Antibody edits at a helix and loop surface of a Trichococcus OB-fold

The site on this nucleic acid-binding OB-fold protein from Trichococcus posed a mixed chemical problem: an antibody Fv had to cover aliphatic side chains and a tyrosine while accommodating the acidic and polar groups among them. All structures and effects described here came from comparing predicted complexes, and none was measured.

Target sequence: MPSAVFPRRKQLTKRTCVRIMMLKDVTDMENGICLKGSVEKIKILKLEETPLIRFTLTVDKQEKQNCLIRAHSLDFLYQVTEGNAIVIYGRKNKRNQVVVQKYHVNQK

Starting Fv: VH: QVQLQQSGPRLVRPSQTLSLTCAISGDSITGILAQWSWIRQSPSRGLEWLGRTYYYKKWNNYYAVSVKSRITVNPDTSRNQFTLQLNSVTPEDTALYYCAREFLLRGLPSYISYWGQGTLVTVSS VL: QSALTQPASVSGSPGQSITISCTGTSSNIGSVNSVSWYQQHPDKAPKVLLYDVSERASGVSSRFSGSKSGNTASLTISGLQAEDQADYHCSSGTTDNTLVFGGGTKLTVL

This is the structural model for those sequences.
Amino acid sequence: MPSAVFPRRKQLTKRTCVRIMMLKDVTDMENGICLKGSVEKIKILKLEETPLIRFTLTVDKQEKQNCLIRAHSLDFLYQVTEGNAIVIYGRKNKRNQVVVQKYHVNQK
Amino acid sequence: QVQLQQSGPRLVRPSQTLSLTCAISGDSITGILAQWSWIRQSPSRGLEWLGRTYYYKKWNNYYAVSVKSRITVNPDTSRNQFTLQLNSVTPEDTALYYCAREFLLRGLPSYISYWGQGTLVTVSS
Amino acid sequence: QSALTQPASVSGSPGQSITISCTGTSSNIGSVNSVSWYQQHPDKAPKVLLYDVSERASGVSSRFSGSKSGNTASLTISGLQAEDQADYHCSSGTTDNTLVFGGGTKLTVL
């Protein structure tokens, strides 16, 4: 039974993340992280067919998370602009960056 | 290395359609992160972005509000070129017209990385 | 009538620094970082100096720098040289995925 002592602001539930990211089931969330925030500081690190991109996700207008994306990264460049609200799913690497595997952007 | 070569008439009568062509060398019109646009310049209005076309899954177009009802930017992949058509011109459409390559960087819109040589189009009787 | 407001002219002496402003609205400069600056010499097409507010294009001198605060972007040219005499244009993306330009600034090097 989930505890009500510590509300999960900005961190999405596993069920919500599975739905938004169109994952098969909750087991795809194993050791993954799902964050919602605003996109900032997009930079192309390597320009190739699947670009390597770095960006910052600002959570709650205070907490910043460094992110890397290569999977679907060309789509990311066409679909995402700085300031967009975005949900990301991925895993942290040794440098505490989230390596993004999937994302969802709310279009305006 | 990317080069944009413009062609088209320099004199157009009022109410007619202005048509200009921009040939691309050194890049493909469907190139990664490339967007193809038209800009004009006049003493009274300065630089004025008119619109763009680019390929991402399909051809996408964006036009400036001021000309949206009269403008079409058409790609031609077989000739690696794109055209401007501006309908129902008036003397206020007299300007130096540039085709341009925008480079997509950190989302849309991008910056203009290459300019054509310019074509002075006069709209006059 | 330009969407972005620039001074019509600025001047400076060789070796000095000058700043050109570009003021827009919350629909452009205030909401996006796709702000660029172009240099245009007489009878030539413009050429990009800066993009993304402060990033220098390839081959552009470090004497050119950019910043923005609120709805205003700035181009600073340090160590003015005679060849800097030109027209300077700012541009910004918009929240509607279009592009707008300033009216341009004529820089005279005295």
């Amino acid at each position: 039974m989930p505890s009500a002592v510590f509300p999960r602001r900005k961190q999405l539930t596993k069920r919500t993340c599975v739905r938004i990211m169109m994952l098969k089931d909750v087991t795809d969330m194993e050791n993954g992280i799902c964050l919602k925030g605003s996109v900032e500081k997009i930079k192309i690190l390597k320009l190739e067919e699947t670009p390597l991109i770095r960006f910052t996700l600002t959570v709650d207008k205070q907490e910043k998370q460094n992110c890397l994306i290569r999977a679907h990264s060309l789509d990311f460049l066409y679909q995402v602009t700085e300031g967009n609200a975005i949900v990301i799913y991925g895993r942290k690497n040794k440098r505490n960056q989230v390596v993004v595997q999937k994302y969802h952007v709310n279009q305006k | 290395q990317v080069q944009l070569q413009q062609s088209g008439p320099r004199l157009v009568r009022p109410s007619q359609t202005l048509s200009l062509t921009c040939a691309i060398s050194g890049d493909s019109i469907t190139g990664i992160l490339a967007q193809w646009s038209w800009i004009r310049q006049s003493p009274s209005r300065g630089l004025e972005w008119l619109g763009r076309t680019y390929y991402y899954k399909k051809w996408n177009n964006y036009y400036a509000v001021s000309v949206k009802s009269r403008i079409t930017v058409n790609p031609d992949t077989s000739r690696n070129q794109f055209t401007l058509q501006l309908n129902s011109v008036t003397p206020e459409d007299t300007a130096l017209y540039y085709c341009a390559r925008e480079f997509l960087l950190r989302g849309l819109p991008s910056y203009i990385s290459y300019w054509g040589q310019g074509t002075l189009v006069t709209v006059s009787s | 009538q330009s969407a972005l407001t620039q001074p019509a002219s600025v001047s400076g002496s060789p070796g000095q620094s000058i700043t050109i402003s570009c003021t827009g609205t919350s629909s452009n400069i205030g909401s996006v970082n796709s702000v660029s600056w172009y240099q245009q010499h007489p009878d030539k097409a413009p050429k990009v100096l800066l993009y993304d507010v402060s990033e220098r294009a390839s081959g552009v001198s470090s004497r050119f720098s950019g910043s923005k605060s609120g709805n205003t972007a700035s181009l600073t040219i340090s160590g003015l040289q005679a060849e800097d005499q030109a027209d300077y244009h700012c541009s910004s993306g918009t929240t509607d995925n279009t592009l707008v330009f300033g009216g341009g600034t004529k820089l005279t090097v005295l």

Numbering is sequential along each chain; antibody residues are marked VH or VL, and unmarked residues belong to the target. Each variant was made from, and compared with, the best design so far, called the parent sequence.

The VH L33→V/Y56→E/L104→V variant was predicted to bind far worse and had no reliable pose. In the parent sequence, VH L33 of CDR-H1 lay against L47, while VH Y56 of CDR-H2 hydrogen-bonded to D75 and Q79 and packed with D75 and Y78. VH L104 had no steady contact. Replacing a ring with a carboxylate beside acidic D75 was a plausible cause.

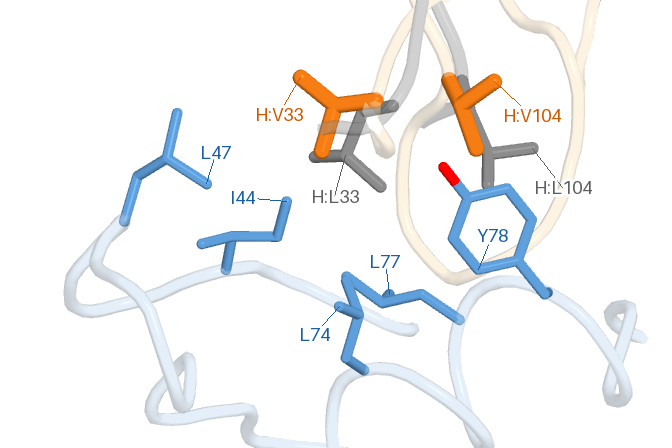
VH L33→V/L104→V overlaid on the parent pose near target L47, L77 and Y78, with old side chains gray, new ones orange and target residues blue. Throughout, dashed lines are the polar contacts of just the one model drawn; a bond that most other predictions lack is treated as absent in the text.

Following VH Y54→W/R106→N, the modelled complex showed essentially unchanged binding. Tryptophan only grazed Y78, against which tyrosine had packed, and VH Y56 lost its packing with D75. In CDR-H3, asparagine exchanged arginine's faint contacts with I42, V80 and T81 for a hydrogen bond to the Y78 backbone, perhaps offsetting those losses.

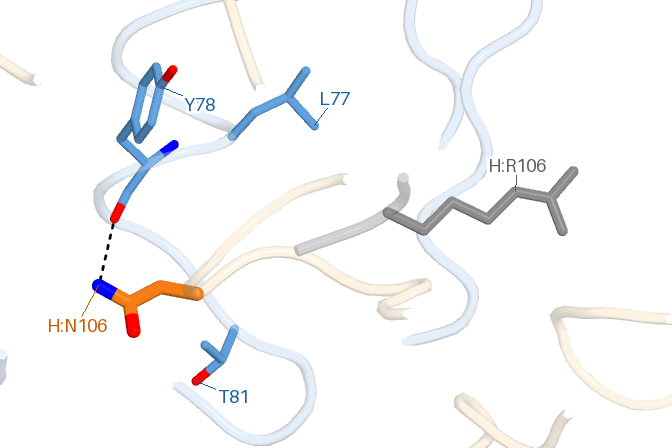
VH R106→N near target L77, Y78 and T81, with the parent overlaid on the new pose.

After VH R106→Y and VL L99→Y, the predicted affinity was lower. The arginine had brushed the target loops, and the leucine had no stable partner. The variant could not be placed confidently, leaving the loss unexplained.

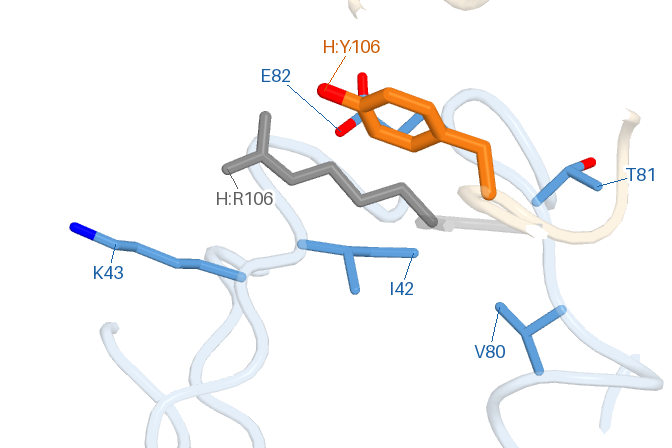
VH R106→Y overlaid on the parent pose near target I42, T81 and E82.

When VH L33→K/A34→R/F103→I was introduced, the computed verdict was a large impairment, with no dependable pose. VH L33 and, more lightly, VH F103 had contacted L47, so added positive charge may have suited this nonpolar patch poorly.

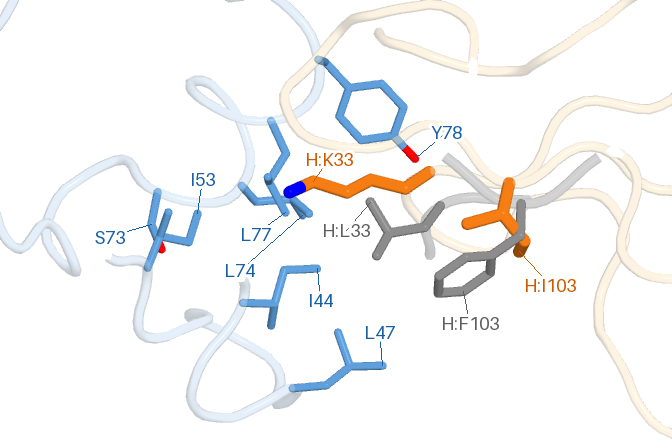
VH L33→K/F103→I overlaid on the parent pose near target I44, L47 and L77.

The VH I32→N/Y56→H variant was expected to bind worse, and its placement was uncertain. Isoleucine had only skimmed E49, L74 and Y78. The smaller histidine may have failed to reproduce tyrosine's packing along the helix, although the edits were not tested separately.

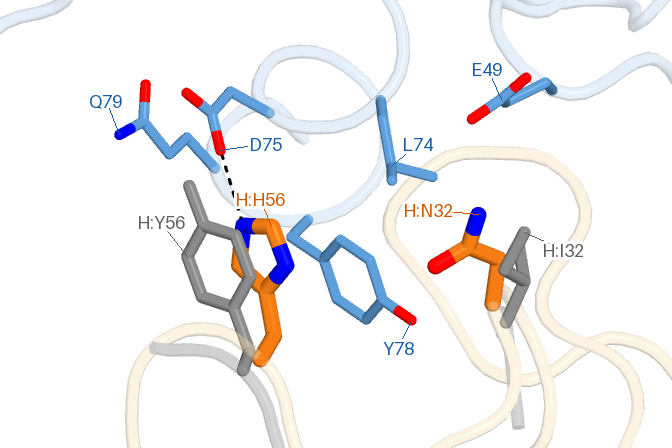
VH I32→N/Y56→H near target E49, D75, Y78 and Q79.

Following VH I32→L/Y54→R/R106→E, the complex showed greatly impaired predicted binding and no settled geometry. The edits removed the ring resting on Y78 and put an acid near the loop carrying E82; either could have contributed.

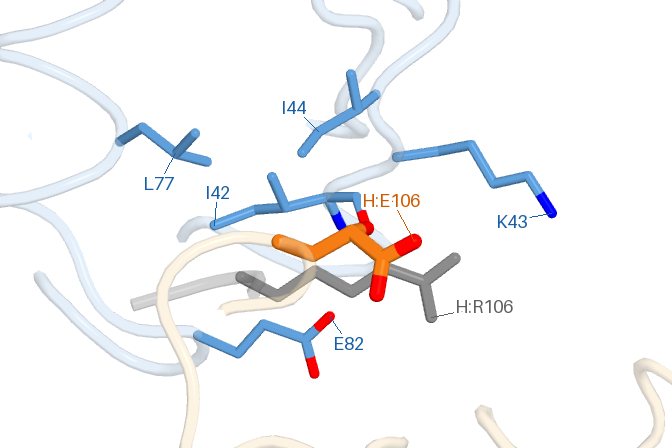
VH R106→E near target I42, K43 and E82.

After VH L104→W/R106→D/G107→W, the computed affinity was far lower, and no trustworthy pose emerged. VH G107 had lightly touched L77, V80 and T81. Bulky rings may have hindered that approach, and aspartate again reversed the neighbouring charge.

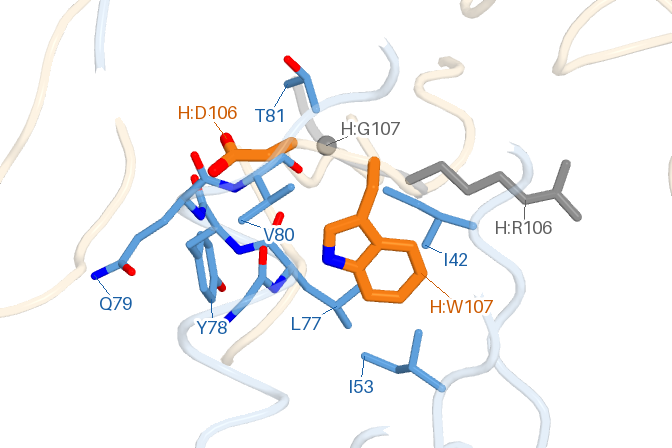
VH R106→D/G107→W overlaid on the parent pose near target L77, V80 and T81.

With VH F103→Y and VL V32→S, the predicted verdict was no appreciable change. Tyrosine gave up a marginal contact with L47, and neither residue at VL position 32 engaged the target steadily, so little appeared to be at stake.

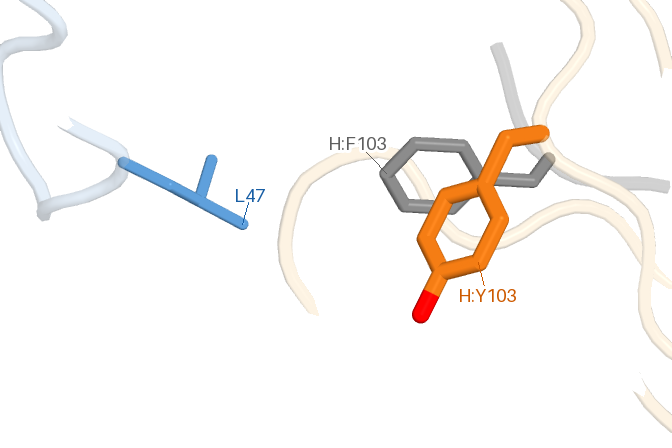
VH F103→Y beside target L47.

The VH L33→V/A34→W/Y56→F variant was predicted to bind about as well. Valine kept the L47 contact and backbone hydrogen bond to Y78 and added L77, while tryptophan brushed L47 and Y78. Phenylalanine lost the hydrogen bonds to D75 and Q79 but packed against L74, D75 and Y78. The ring may therefore have mattered more than the hydroxyl, although new packing by VH I32 and VH R106 could have compensated.

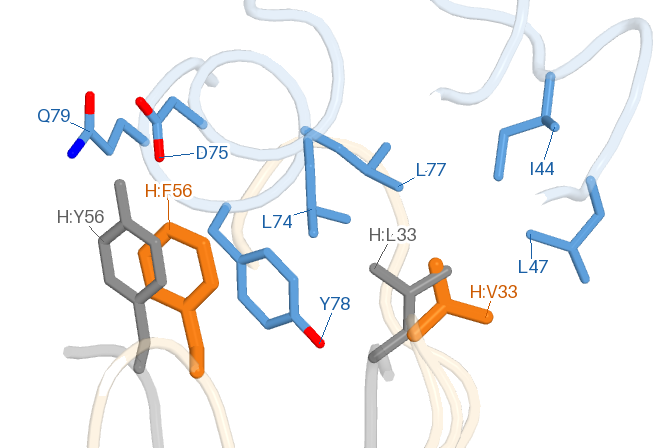
VH L33→V/Y56→F near target L47, L74, D75 and Y78.

Following VH F103→Y/L104→T/G107→L, the modelled complex showed impaired binding and an ill-defined pose. The tyrosine had been tolerated earlier, which cast suspicion on the polar threonine or on the side chain added where glycine had approached V80.

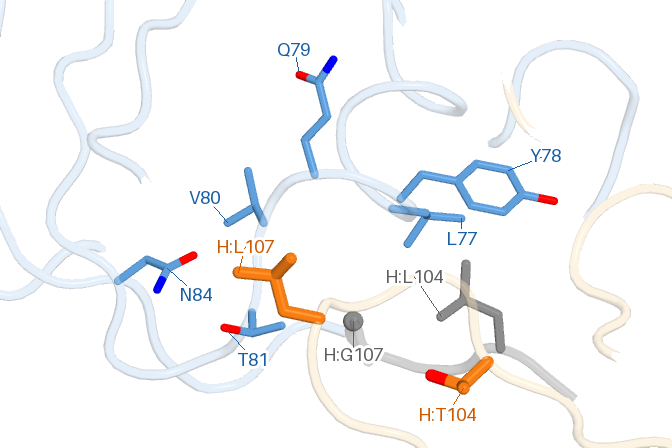
VH L104→T/G107→L overlaid on the parent pose near target L77, Y78 and V80.

After VH I32→P/L108→N, the expected affinity was about the same. Proline turned a glancing contact with L74 into packing, and asparagine just reached T81, where leucine had made no steady contact. The starting Fv remained the parent sequence.

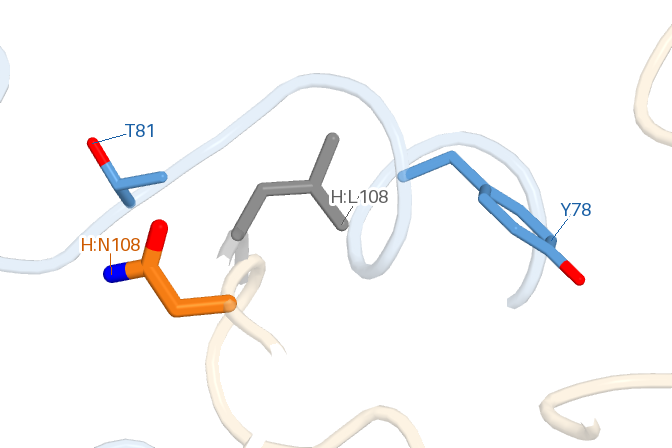
VH L108→N near target Y78 and T81.

When VH Y54→F/S113→Q was introduced, the computed verdict was improvement, and both edits were carried forward. Phenylalanine rested on Y78 as tyrosine had, suggesting that the hydroxyl was dispensable. VH position 113 had no steady contact before or after, but VH F103 gained packing against I44, possibly through a shift in CDR-H3.

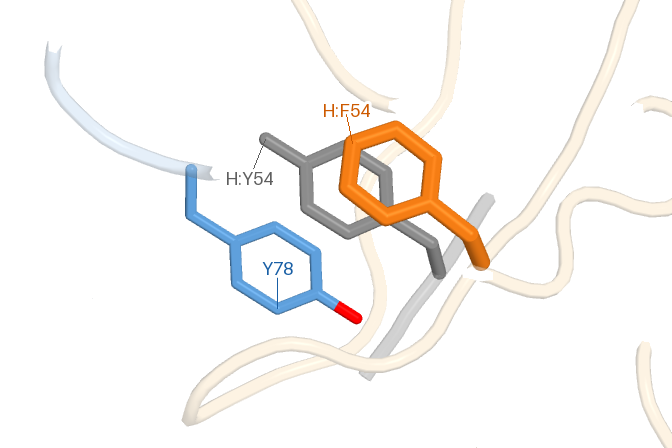
VH Y54→F beside target Y78.

The variant combining VH I32→P/P109→L with VL S34→A was predicted to bind better and became the parent sequence. Proline packed against L74, whereas isoleucine had lain on E49. Leucine newly grazed T81, and the VL position still lacked a stable contact. VH G107 gained a main-chain hydrogen bond with V80, perhaps because removing the nearby proline freed the loop. VH I32→P had earlier appeared in a neutral variant and could not be credited alone.

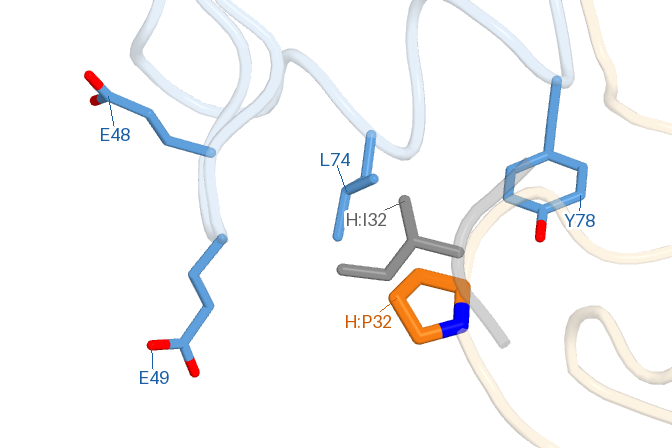
VH I32→P near target E49, L74 and Y78.

Following VH L104→W/G107→F, the complex showed impaired predicted binding. Leucine had by then packed against L77 and Y78; tryptophan kept Y78 but hydrogen-bonded to the L77 backbone instead. Phenylalanine retained glycine's main-chain bonds to L77 and V80 and added contacts with Q79, V80, T81 and target Q107. These richer contacts did not explain the loss.

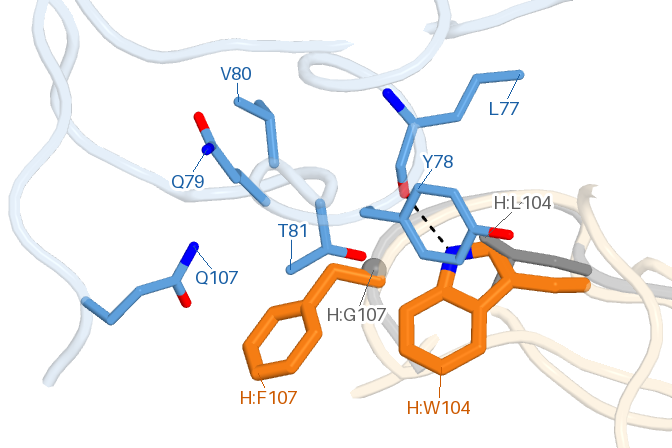
VH L104→W/G107→F near target L77, Y78, V80 and T81.

After VH Y56→T/L104→V/G107→P, the modelled affinity was far lower, with no credible placement. Proline lacks the amide hydrogen that glycine could offer in its backbone pairing with L77 and V80, and the other edits shortened side chains that had covered Y78. Any of these losses could have mattered.

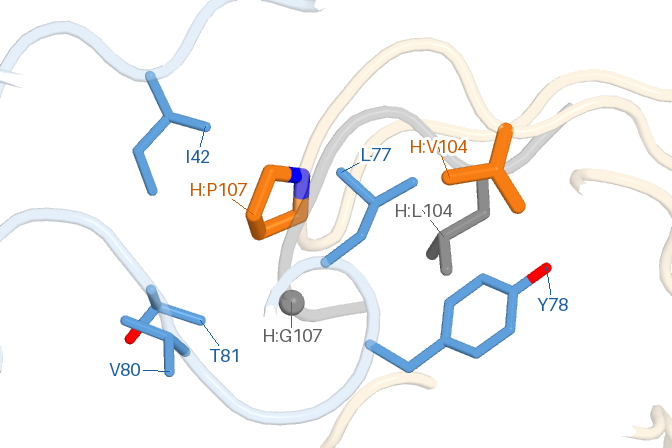
VH L104→V/G107→P near target L77, Y78 and V80.

With VH L108→N and VL V32→Y, the predicted verdict was improvement, and both edits were kept. Neither position had contacted the target steadily; afterwards, only asparagine lightly touched T81, while VH L104 lost its packing with L77. The contacts offered no clear reason for the gain.

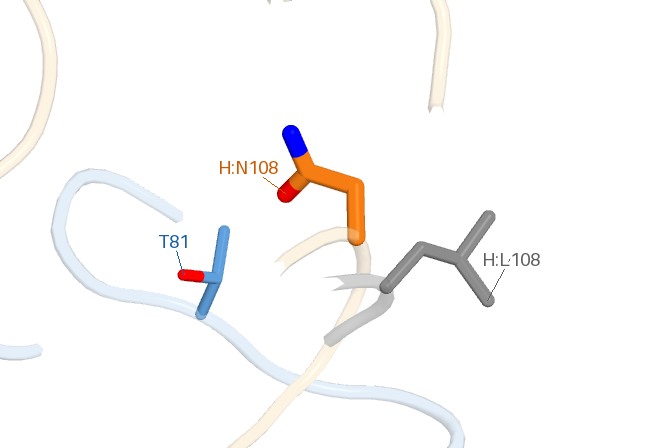
VH L108→N beside target T81.

The best design carried VH I32→P/Y54→F/L108→N/P109→L/S113→Q and VL V32→Y/S34→A. It was predicted to bind far better than the starting Fv, with moderate confidence in its interface.

Final Fv: VH: QVQLQQSGPRLVRPSQTLSLTCAISGDSITGPLAQWSWIRQSPSRGLEWLGRTFYYKKWNNYYAVSVKSRITVNPDTSRNQFTLQLNSVTPEDTALYYCAREFLLRGNLSYIQYWGQGTLVTVSS VL: QSALTQPASVSGSPGQSITISCTGTSSNIGSYNAVSWYQQHPDKAPKVLLYDVSERASGVSSRFSGSKSGNTASLTISGLQAEDQADYHCSSGTTDNTLVFGGGTKLTVL

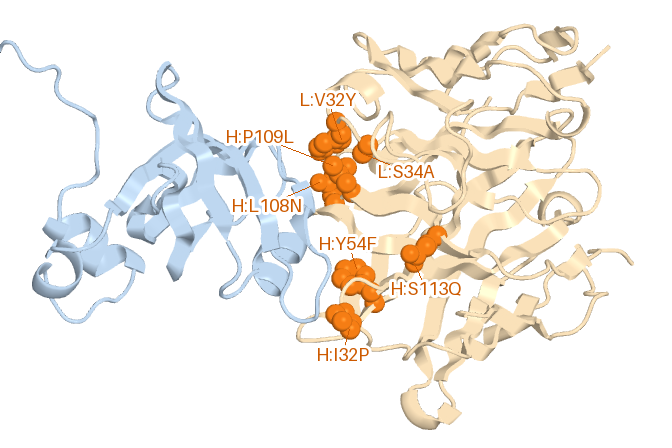
The final complex, with the target pale blue, the Fv pale orange and side chains that differ from the start as orange spheres.

Overall, the predictions favored a VH surface that enclosed Y78 and its helix: aromatic rings at VH 54 and 56, the latter a tyrosine bonding to D75 and Q79, and nonpolar residues at VH 32, 33 and 104 against L74, L77 and Y78. Alongside these, they favored phenylalanine at VH 103 over I44 and L47, arginine at VH 106 in a salt bridge with E82, and glycine at VH 107 pairing with the backbone of L77 and V80. Although edits were never tested singly, the predictions argued against positive charge at VH 33, 34 or 54, acids at VH 106, smaller polar residues at VH 56, and replacing VH L104 or VH G107.